# Interface edits in a minibinder against a putative restriction endonuclease domain

The binder covers a surface made of an exposed strand edge, the proline-rich loop leading into it, and a neighbouring hydrophobic patch. This surface belongs to a putative restriction endonuclease domain-containing protein from Cyanophyceae. All structures and binding outcomes described here are computed predictions, not assay results.

Target sequence: MAGATRATITRDMPPPALVIEVVSPGEANRLRDYRYKHTEYAARAIAEYWIVDPETRQVTVCQWIEGQYEDTRLHGAEPIRSTVVPELTLTVDQLFAPGQE

Starting 94-residue minibinder: KKKKKTKEIVFFFHKDGGVLFFFVFRFDLDDEKSFEYVARLFKIIVKNVAKKIYKKFPNKKDKYKLKPYLKILKKNFKFFLKYIKKYKKKKKKQ

Backbone model:
């Protein structure tokens, strides 16, 4: 099956290999992404969960290892490393750089 | 308890064995910067999936076997671009 949805992940779908969340401003949104979604995705054994946080210019890569997430917080020139996308060559600075053109 | 802005997501790839391999992006649809980050990530991820597909068929004689995978990848990319255009059109009216 090929295609995409705009909706939230539903229970009828197979679990994604990777979920990437861009954090919206506000404590409720931060709590949702860093705590509630982190817990939910770990319980669903989603292989990787990335929290892209423009406010702090940080990317947190959560990797599911032996029943729980192991988190790696990345900033600046640090490369984003992924087992789901192993050939990824992107630093946090490159992700947040102004203008992609 | 305020209602959050629409958040949305997109995406899956289909592998040669029928295995669904997909990504979900969640971001604020009303935030242009979020779109920019997601677009950047999407392009890089698609490029890496394409490389993975090419590596499955390293022999030049087998390159014709790439076609179904690249078709799926291209379809997902076209869908994403269509979604961005729709969103930019909505913002322009604002």
């Amino acid at each position: 099956m090929a295609g995409a949805t705009r909706a939230t992940i539903t229970r009828d779908m197979p679990p994604p290999a990777l979920v990437i969340e861009v954090v919206s401003p506000g404590e409720a949104n931060r709590l949702r992404d860093y705590r509630y979604k982190h817990t939910e995705y770990a319980a669903r054994a989603i292989a990787e969960y990335w929290i892209v946080d423009p406010e702090t210019r940080q990317v947190t890569v959560c990797q599911w290892i032996e029943g729980q997430y192991e988190d790696t917080r990345l900033h600046g020139a640090e490369p984003i490393r992924s087992t789901v996308v192993p050939e990824l060559t992107l630093t946090v600075d490159q992700l947040f750089a102004p203008g992609q053109e | 308890k305020k209602k959050k802005k629409t958040k949305e997501i997109v995406f899956f790839f289909h592998k040669d064995g029928g295995v669904l391999f997909f990504f979900v992006f969640r971001f604020d649809l009303d935030d242009e910067k979020s779109f920019e980050y997601v677009a950047r990530l999407f392009k890089i991820i698609v490029k890496n999936v394409a490389k993975k597909i090419y590596k499955k068929f390293p022999n030049k004689k087998d390159k014709y076997k790439l076609k179904p995978y690249l078709k799926i990848l291209k379809k997902n990319f076209k869908f994403f671009l269509k979604y961005i255009k729709k969103y930019k059109k909505k913002k322009k009216k604002q």

In the starting model, the binder's second strand pairs with the target backbone at Leu18, Ile20 and Val22, while its first helix lies against target Val85, Leu88, Leu90 and Leu95. Each variant is built on, and compared with, the best design so far, called the reference. Edits always name binder residues.

## 1. Arg26Asn

Of the reference and the Arg26Asn variant, neither is predicted to be the better binder. This strand position keeps its backbone hydrogen bonds to target Ile20 and Val22, while a hydrogen bond replaces the salt bridge to target Glu21. Removing the positive charge near target Lys37 may offset that loss. The edit is not kept.

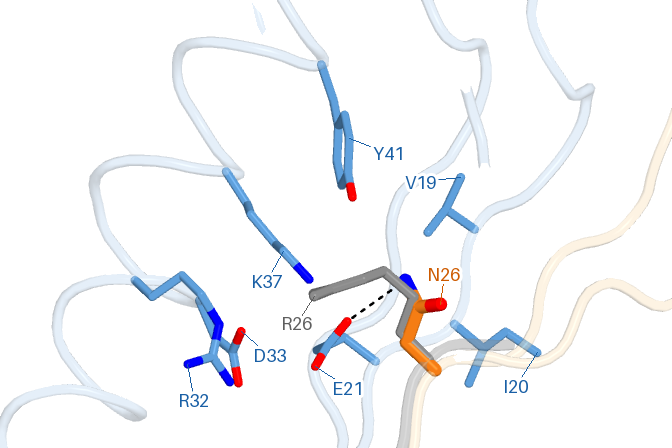
Arg26Asn, with the old side chain in gray, the new one in orange, and target residues including Ile20, Glu21 and Lys37 in blue. Here and below, any dashes link polar atoms that lie close in one sampled model; the description keeps to bonds found in a majority of the models.

## 2. Phe21Met, Phe27Ser and Leu41Trp

With Phe21Met, Phe27Ser and Leu41Trp installed, the design is expected to be a far inferior binder. The original residues touch target Ala17, Val22 and Leu95, respectively, but the variant cannot be placed reliably. Crowding by tryptophan or lost aromatic packing could be responsible, and the edits cannot be separated.

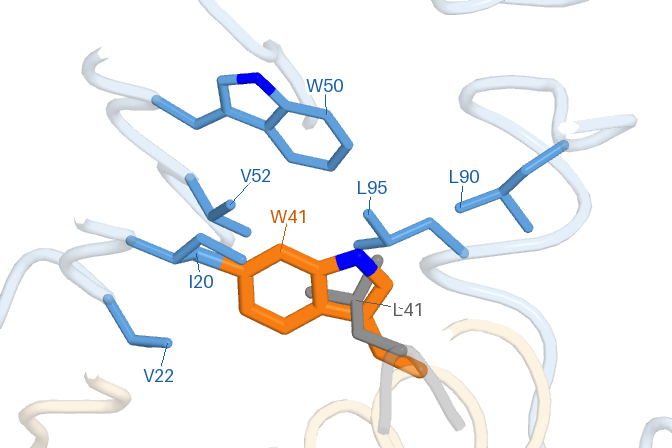
Leu41Trp among target Ile20, Val22, Trp50, Val52, Leu90 and Leu95.

## 3. Lys4Trp, Phe22Val and Asp28Tyr

The predicted effect of Lys4Trp, Phe22Val and Asp28Tyr is unfavorable for binding. In the reference, binder Phe22 lies along target Met13, Pro14, Pro15 and Pro16, whereas the other two positions make little or no contact. Shrinking it is therefore a plausible cause, although the variant yields no dependable bound model.

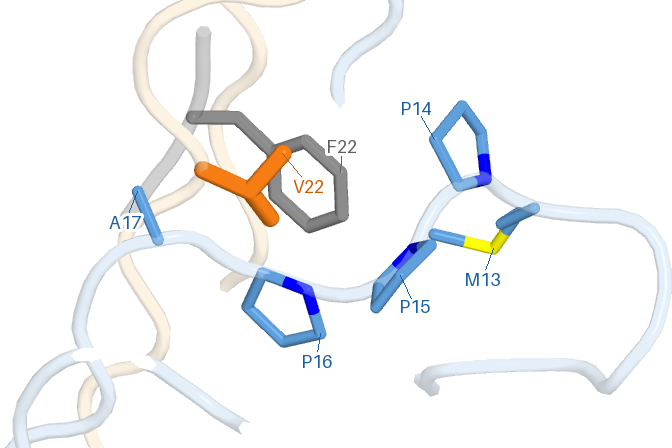
Phe22Val beside the target segment from Met13 to Ala17.

## 4. Phe22Trp

Between the reference and the Phe22Trp variant, the prediction favors neither. Tryptophan preserves the packing from target Met13 to Pro16, reaches target Ile9 and hydrogen-bonds to the backbone of target Pro14. Elsewhere, binder Asn48 loses its bond to target Leu88. The loop appears to accommodate a larger ring without net benefit, so phenylalanine stays.

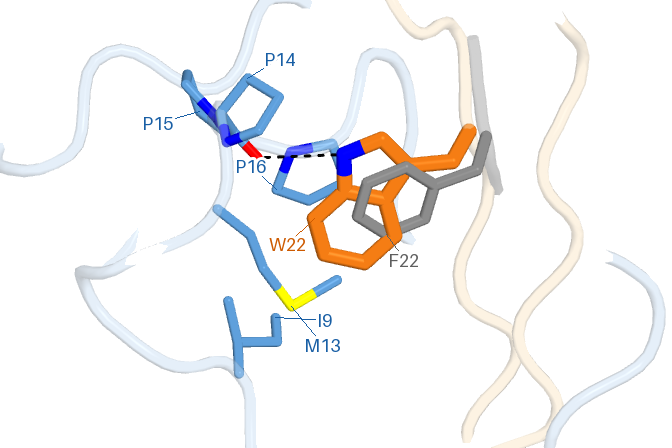
Phe22Trp with target Ile9 and Met13 to Pro16.

## 5. Phe25Trp

With Phe25Trp in place, the design is predicted to be an inferior binder. Binder Phe25 projects from the paired strand onto target Ile20, and its replacement leaves the bound arrangement uncertain. The larger indole may not fit without disturbing the strand pairing.

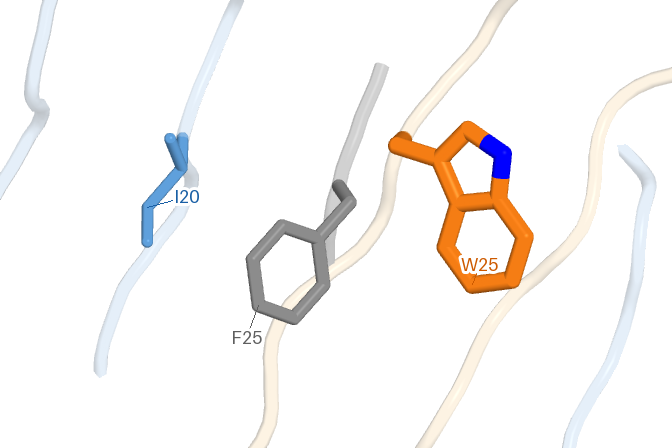
Phe25Trp near target Ile20, with the variant superimposed on the earlier design's pose.

## 6. Phe22Leu

Phe22Leu is computed to be neutral for binding. Leucine loses target Pro15 but still touches target Met13, Pro14 and Pro16 and keeps the backbone bond to target Ala17. Binder Lys52 also gains a contact with target Pro86. In this background leucine seems to cover enough of the loop, but the reference is unchanged.

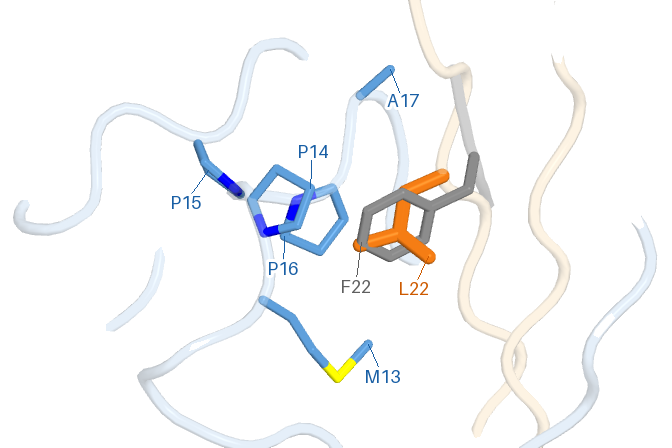
Phe22Leu alongside target Met13 to Ala17.

## 7. Asn48Ala

Of the reference and the Asn48Ala variant, the better predicted binder is the variant. Asparagine, in the first helix, touches target Val85 and Glu87 and bonds to the backbone of target Leu88; alanine retains only the Glu87 contact. Other contacts rearrange, with binder Asp28 bonding to target Ser24 and binder Lys52 meeting target Glu87, while some hydrophobic packing is lost.

These exchanges do not clearly explain the gain, which may reflect alanine's preference for helices or its small size. The variant becomes the reference.

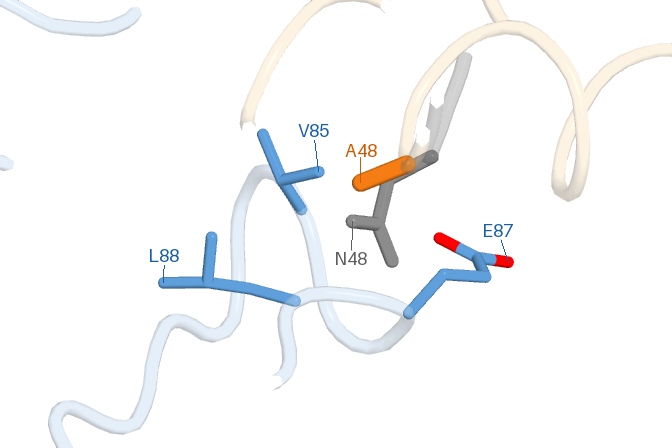
Asn48Ala facing target Val85, Glu87 and Leu88.

## 8. Phe13Arg, Lys52Arg and Phe79Ile

With Phe13Arg, Lys52Arg and Phe79Ile installed, the design is expected to be a superior binder. Where binder Lys52 only rests against target Glu87, arginine forms a salt bridge with it and hydrogen-bonds to the backbone of target Val84. Binder position 13 has no persistent contact before or after, and position 79 loses its contact with target Thr5.

The guanidinium group's ability to engage two partners is an attractive explanation, but no variant isolates it. All three edits are carried forward.

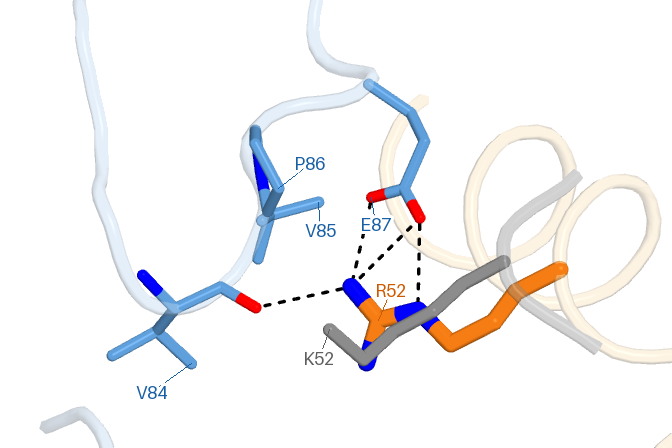
Lys52Arg beside target Val84, Val85, Pro86 and Glu87.

## 9. Glu8Trp, Val24Leu and Arg40Tyr

The modelled effect of Glu8Trp, Val24Leu and Arg40Tyr is unfavorable for binding. Binder Trp8 only grazes the target, and binder Leu24 adds packing against target Ile9 and Val19. Binder Tyr40 touches target Leu90 and Leu95 but lacks arginine's hydrogen bonds to the target backbone at Leu95 and Ala97. The binder also shifts, and its Phe21 leaves target Val84 and Val85. These losses may outweigh the added hydrophobic contact.

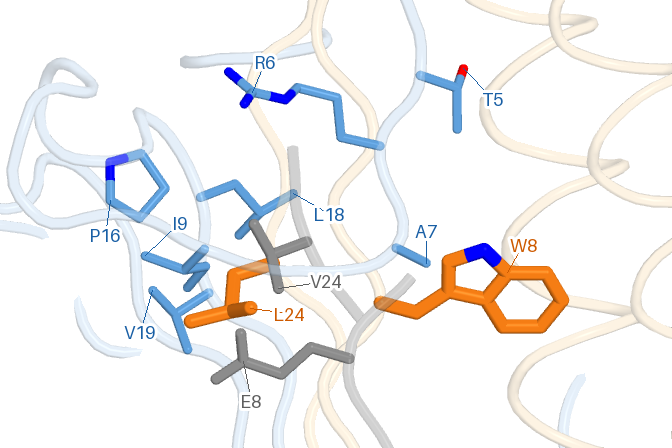
Val24Leu and Glu8Trp with target Thr5 to Ala7, Ile9, Pro16, Leu18 and Val19.

## 10. Lys7Glu, Arg26Lys and Tyr37Ile

Against the variant carrying Lys7Glu, Arg26Lys and Tyr37Ile, the reference is the better predicted binder. Binder Lys26 loses the salt bridge to target Glu21 yet remains near the like-charged target Lys37. Binder Ile37 keeps tyrosine's partners, target Pro54, Leu95 and Phe96, and adds target Val52; binder position 7 stays out of steady contact. Unlike neutral asparagine, lysine may retain a repulsion without compensation, though the other edits and a shift in pose obscure the cause.

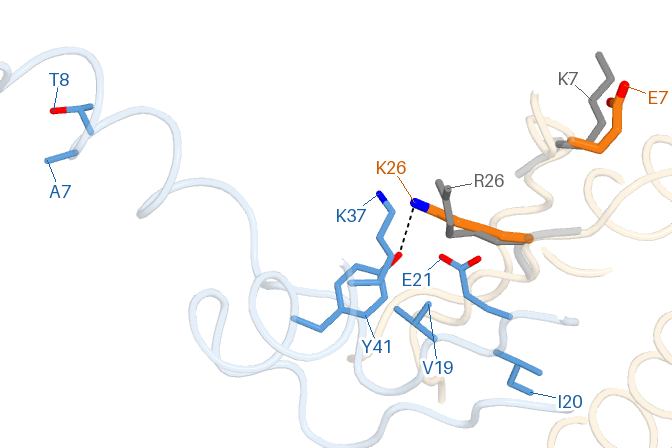
Arg26Lys and Lys7Glu with target residues including Ala7, Glu21, Lys37 and Tyr41.

## 11. Phe22Val

With Phe22Val alone, the design is predicted to be an inferior binder. Valine keeps the backbone bond to target Ala17 and touches target Pro14 and Pro16, but no longer reaches target Met13 or Pro15. A short, branched side chain probably covers this loop less well than a flat ring.

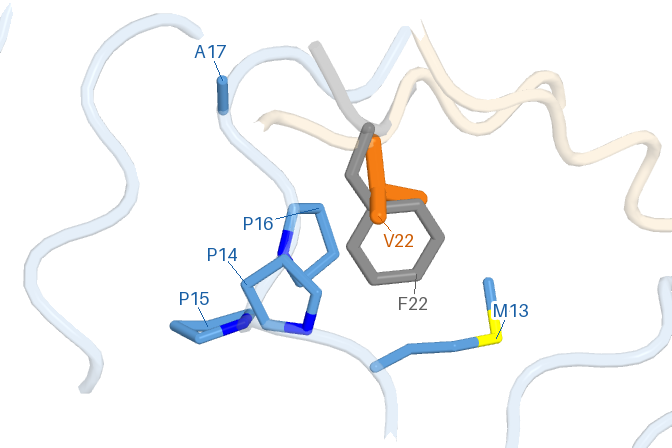
Phe22Val against target Met13, Pro14, Pro15, Pro16 and Ala17.

## 12. Arg40Ile

Arg40Ile is computed to be unfavorable for binding. Isoleucine touches target Leu95 and Pro98 but cannot reproduce arginine's hydrogen bonds to the backbone of target Leu95 and Ala97. Binder Phe22 also loses target Met13. Together with the tyrosine variant, this suggests that the carbonyls at the end of the target helix prefer a long hydrogen-bond donor.

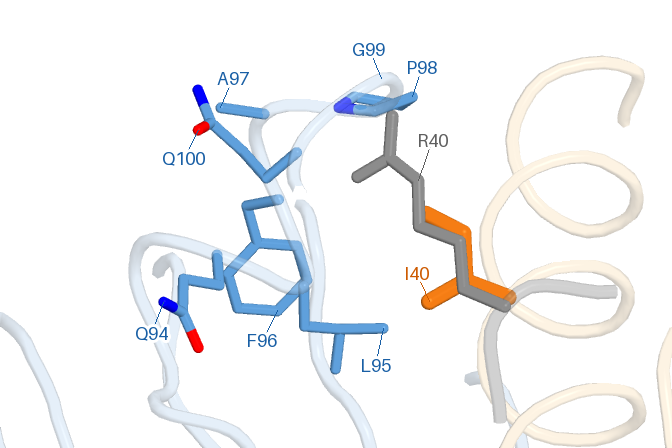
Arg40Ile beside the target segment from Gln94 to Gln100.

## 13. Thr6Gln, Glu8Gln and Phe22Leu

Of the reference and the variant with Thr6Gln, Glu8Gln and Phe22Leu, the reference is expected to bind better. Binder positions 6 and 8 are marginal to the interface in both. Binder Leu22 gains a backbone bond to target Leu18 but gives up target Met13 and Pro15, and binder Phe21 loses target Val85. Reduced packing is a likely contributor, although this variant does not isolate it.

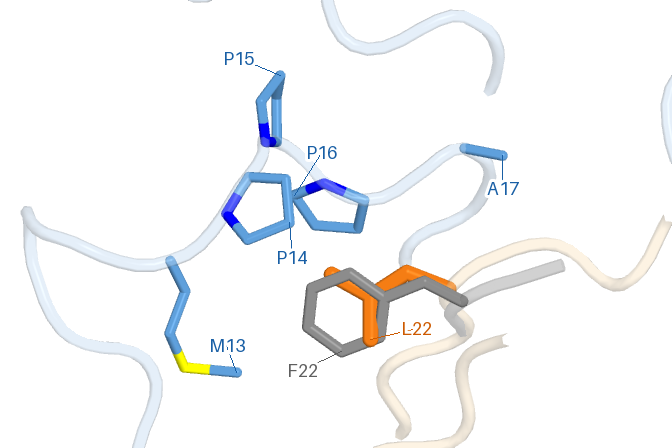
Phe22Leu next to the target loop from Met13 to Ala17.

## 14. Leu41Lys

With Leu41Lys installed, the design is predicted to be a far inferior binder. Binder Leu41 rests on target Leu95 within the hydrophobic patch, and the variant has no trustworthy placement. Burying a charge there would be costly. The earlier variant containing Leu41Trp is also consistent with a site that prefers a medium-sized nonpolar residue.

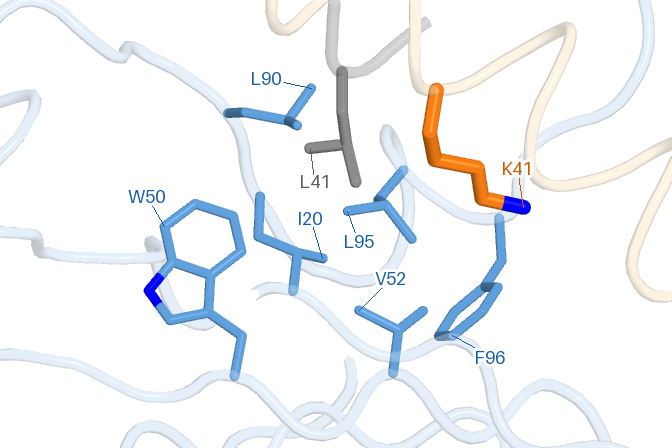
Leu41Lys among target Ile20, Trp50, Val52, Leu90, Leu95 and Phe96.

## 15. Arg26Lys, Ser34Gln and Tyr87Leu

The predicted effect of Arg26Lys, Ser34Gln and Tyr87Leu is unfavorable for binding. Binder Gln34 adds a hydrogen bond to target Ser24, and binder position 87 makes no lasting contact in either form. Binder Lys26 again loses the salt bridge to target Glu21 while staying near target Lys37. The repetition casts suspicion on lysine without proving it responsible.

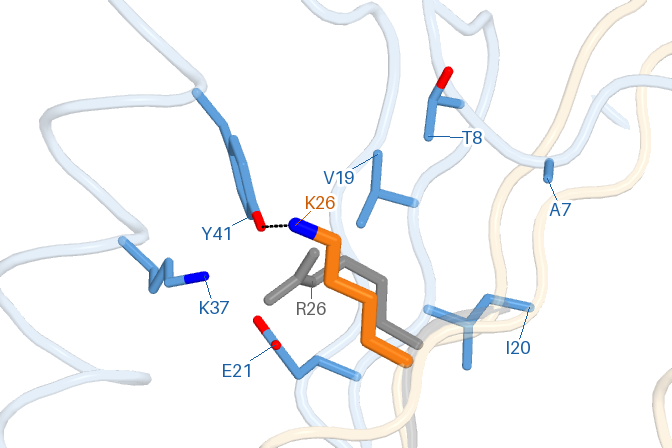
Arg26Lys with target residues including Ile20, Glu21, Lys37 and Tyr41.

## 16. Phe22Leu

Between the present reference and its Phe22Leu variant, the prediction favors the reference. Leucine keeps the backbone bond to target Ala17 but now packs only against target Pro16, losing Met13, Pro14 and Pro15. New contacts from binder Phe23 and Val24 apparently do not compensate. The same edit is neutral in the starting design, where leucine covers more of the loop, so its tolerance seems to depend on background.

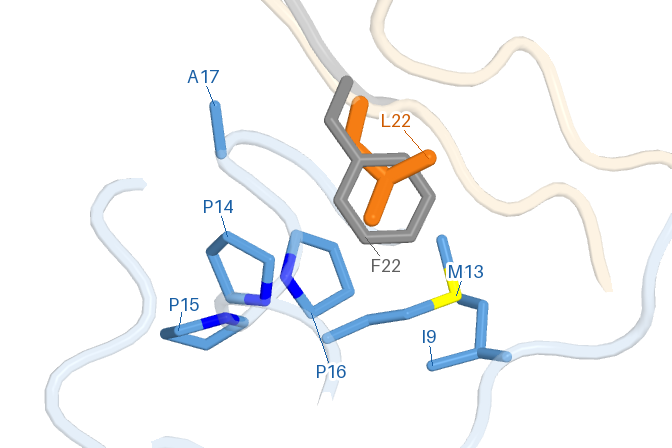
Phe22Leu with target Ile9 and Met13 to Ala17.

## 17. Glu8Phe, His14Tyr and Ala48Lys

With Glu8Phe, His14Tyr and Ala48Lys in place, the design is expected to be an inferior binder. Neither new aromatic residue engages the target appreciably. Binder Lys48 adds a hydrogen bond to the backbone of target Glu87, but the binder moves and its Phe21 leaves target Val84 and Val85. Variant 9 shows similar changes and also has an aromatic residue at position 8, so lysine need not be the cause.

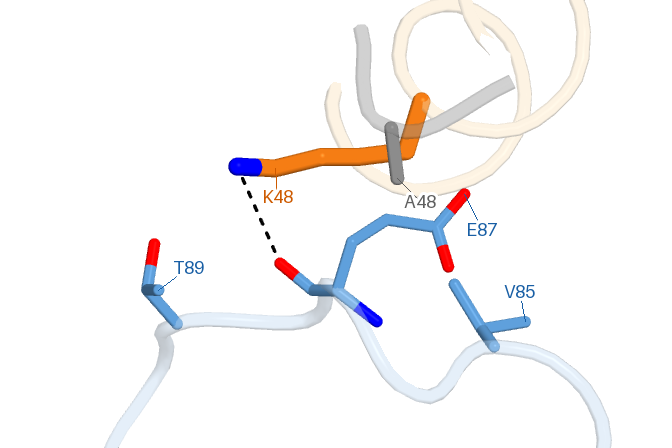
Ala48Lys facing target Val85, Glu87 and Thr89.

## 18. Ala48Tyr

Ala48Tyr is modelled as unfavorable for binding. Tyrosine exchanges alanine's contact with target Glu87 for packing against target Val85 and Pro86 and a bond to the backbone of target Val84. Binder Arg52 meanwhile loses both its own bond to that backbone and its salt bridge to target Glu87. The ring appears to displace a more useful neighbour.

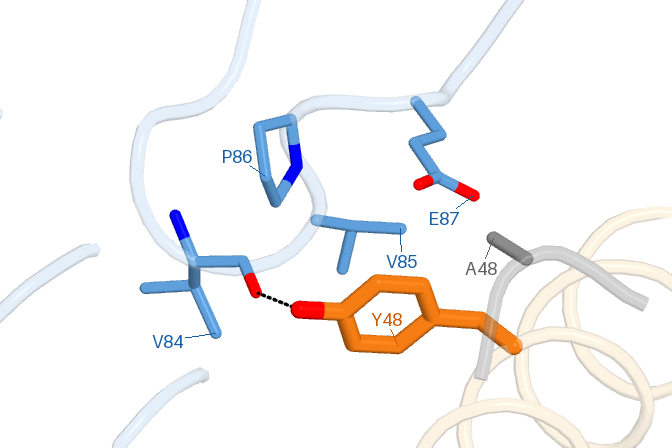
Ala48Tyr beside target Val84 to Glu87.

## 19. Asp31Ala

Of the reference and the Asp31Ala variant, the better predicted binder is the variant. Aspartate, in a binder loop, only brushes target Ser24 and Pro25, and alanine makes no steady contact. Elsewhere, binder Arg13 comes to rest on target Met13. The contacts offer little explanation, though removing an unpartnered charge at the rim may lower the cost of shedding water. The edit is kept.

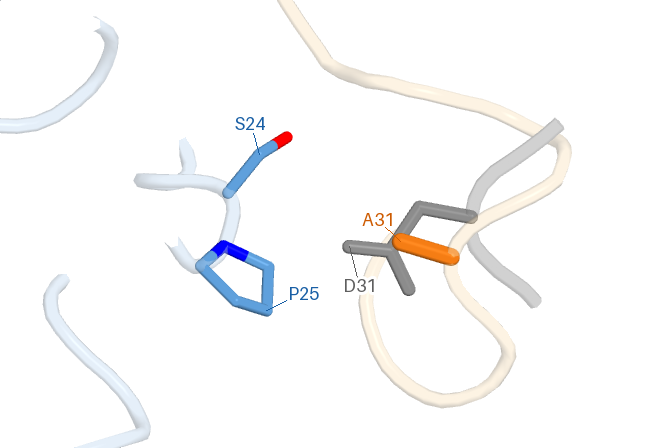
Asp31Ala near target Ser24 and Pro25.

## The resulting design and the target's preferences

Variant 19 is the best design overall. It carries Phe13Arg, Asp31Ala, Asn48Ala, Lys52Arg and Phe79Ile, has a confidently modelled interface, and is predicted to bind far better than the starting design.

Final sequence: KKKKKTKEIVFFRHKDGGVLFFFVFRFDLDAEKSFEYVARLFKIIVKAVAKRIYKKFPNKKDKYKLKPYLKILKKNFKIFLKYIKKYKKKKKKQ

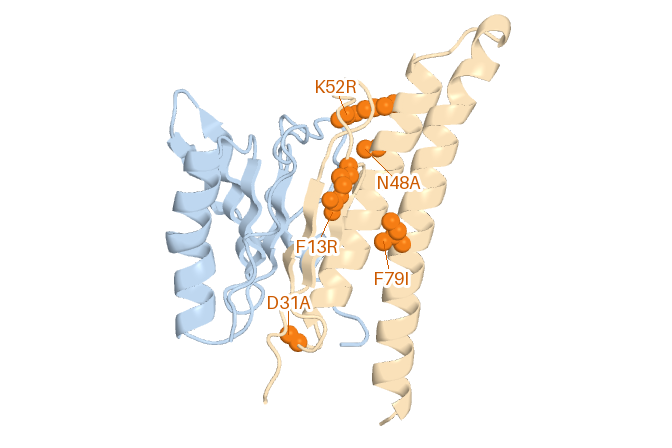
The final complex, with the target in pale blue, the binder in pale orange and the side chains that differ from the start as orange spheres.

The predictions favor a binder strand that pairs with target Leu18, Ile20 and Val22 through positions 24 and 26. Just before it, binder position 22 is best given an aromatic ring to cover the target's prolines; valine falls short, and leucine is tolerated only in the starting background. Binder position 25 prefers phenylalanine to tryptophan. At position 26, arginine pairs with target Glu21 and asparagine is comparable in the starting design, whereas both variants containing lysine fare worse.

Along the binder's first helix, the predictions favor arginine at 40 to bond with the target backbone, leucine at 41 against target Leu95, and a small alanine at 48. Arginine at 52 engages target Val84 and Glu87, although its benefit is seen only alongside other edits. At the rim, alanine is preferred to aspartate at binder position 31. The changes to avoid are a charge at 41, a purely hydrophobic replacement at 40, and bulk at 48 that gains contacts at a neighbour's expense.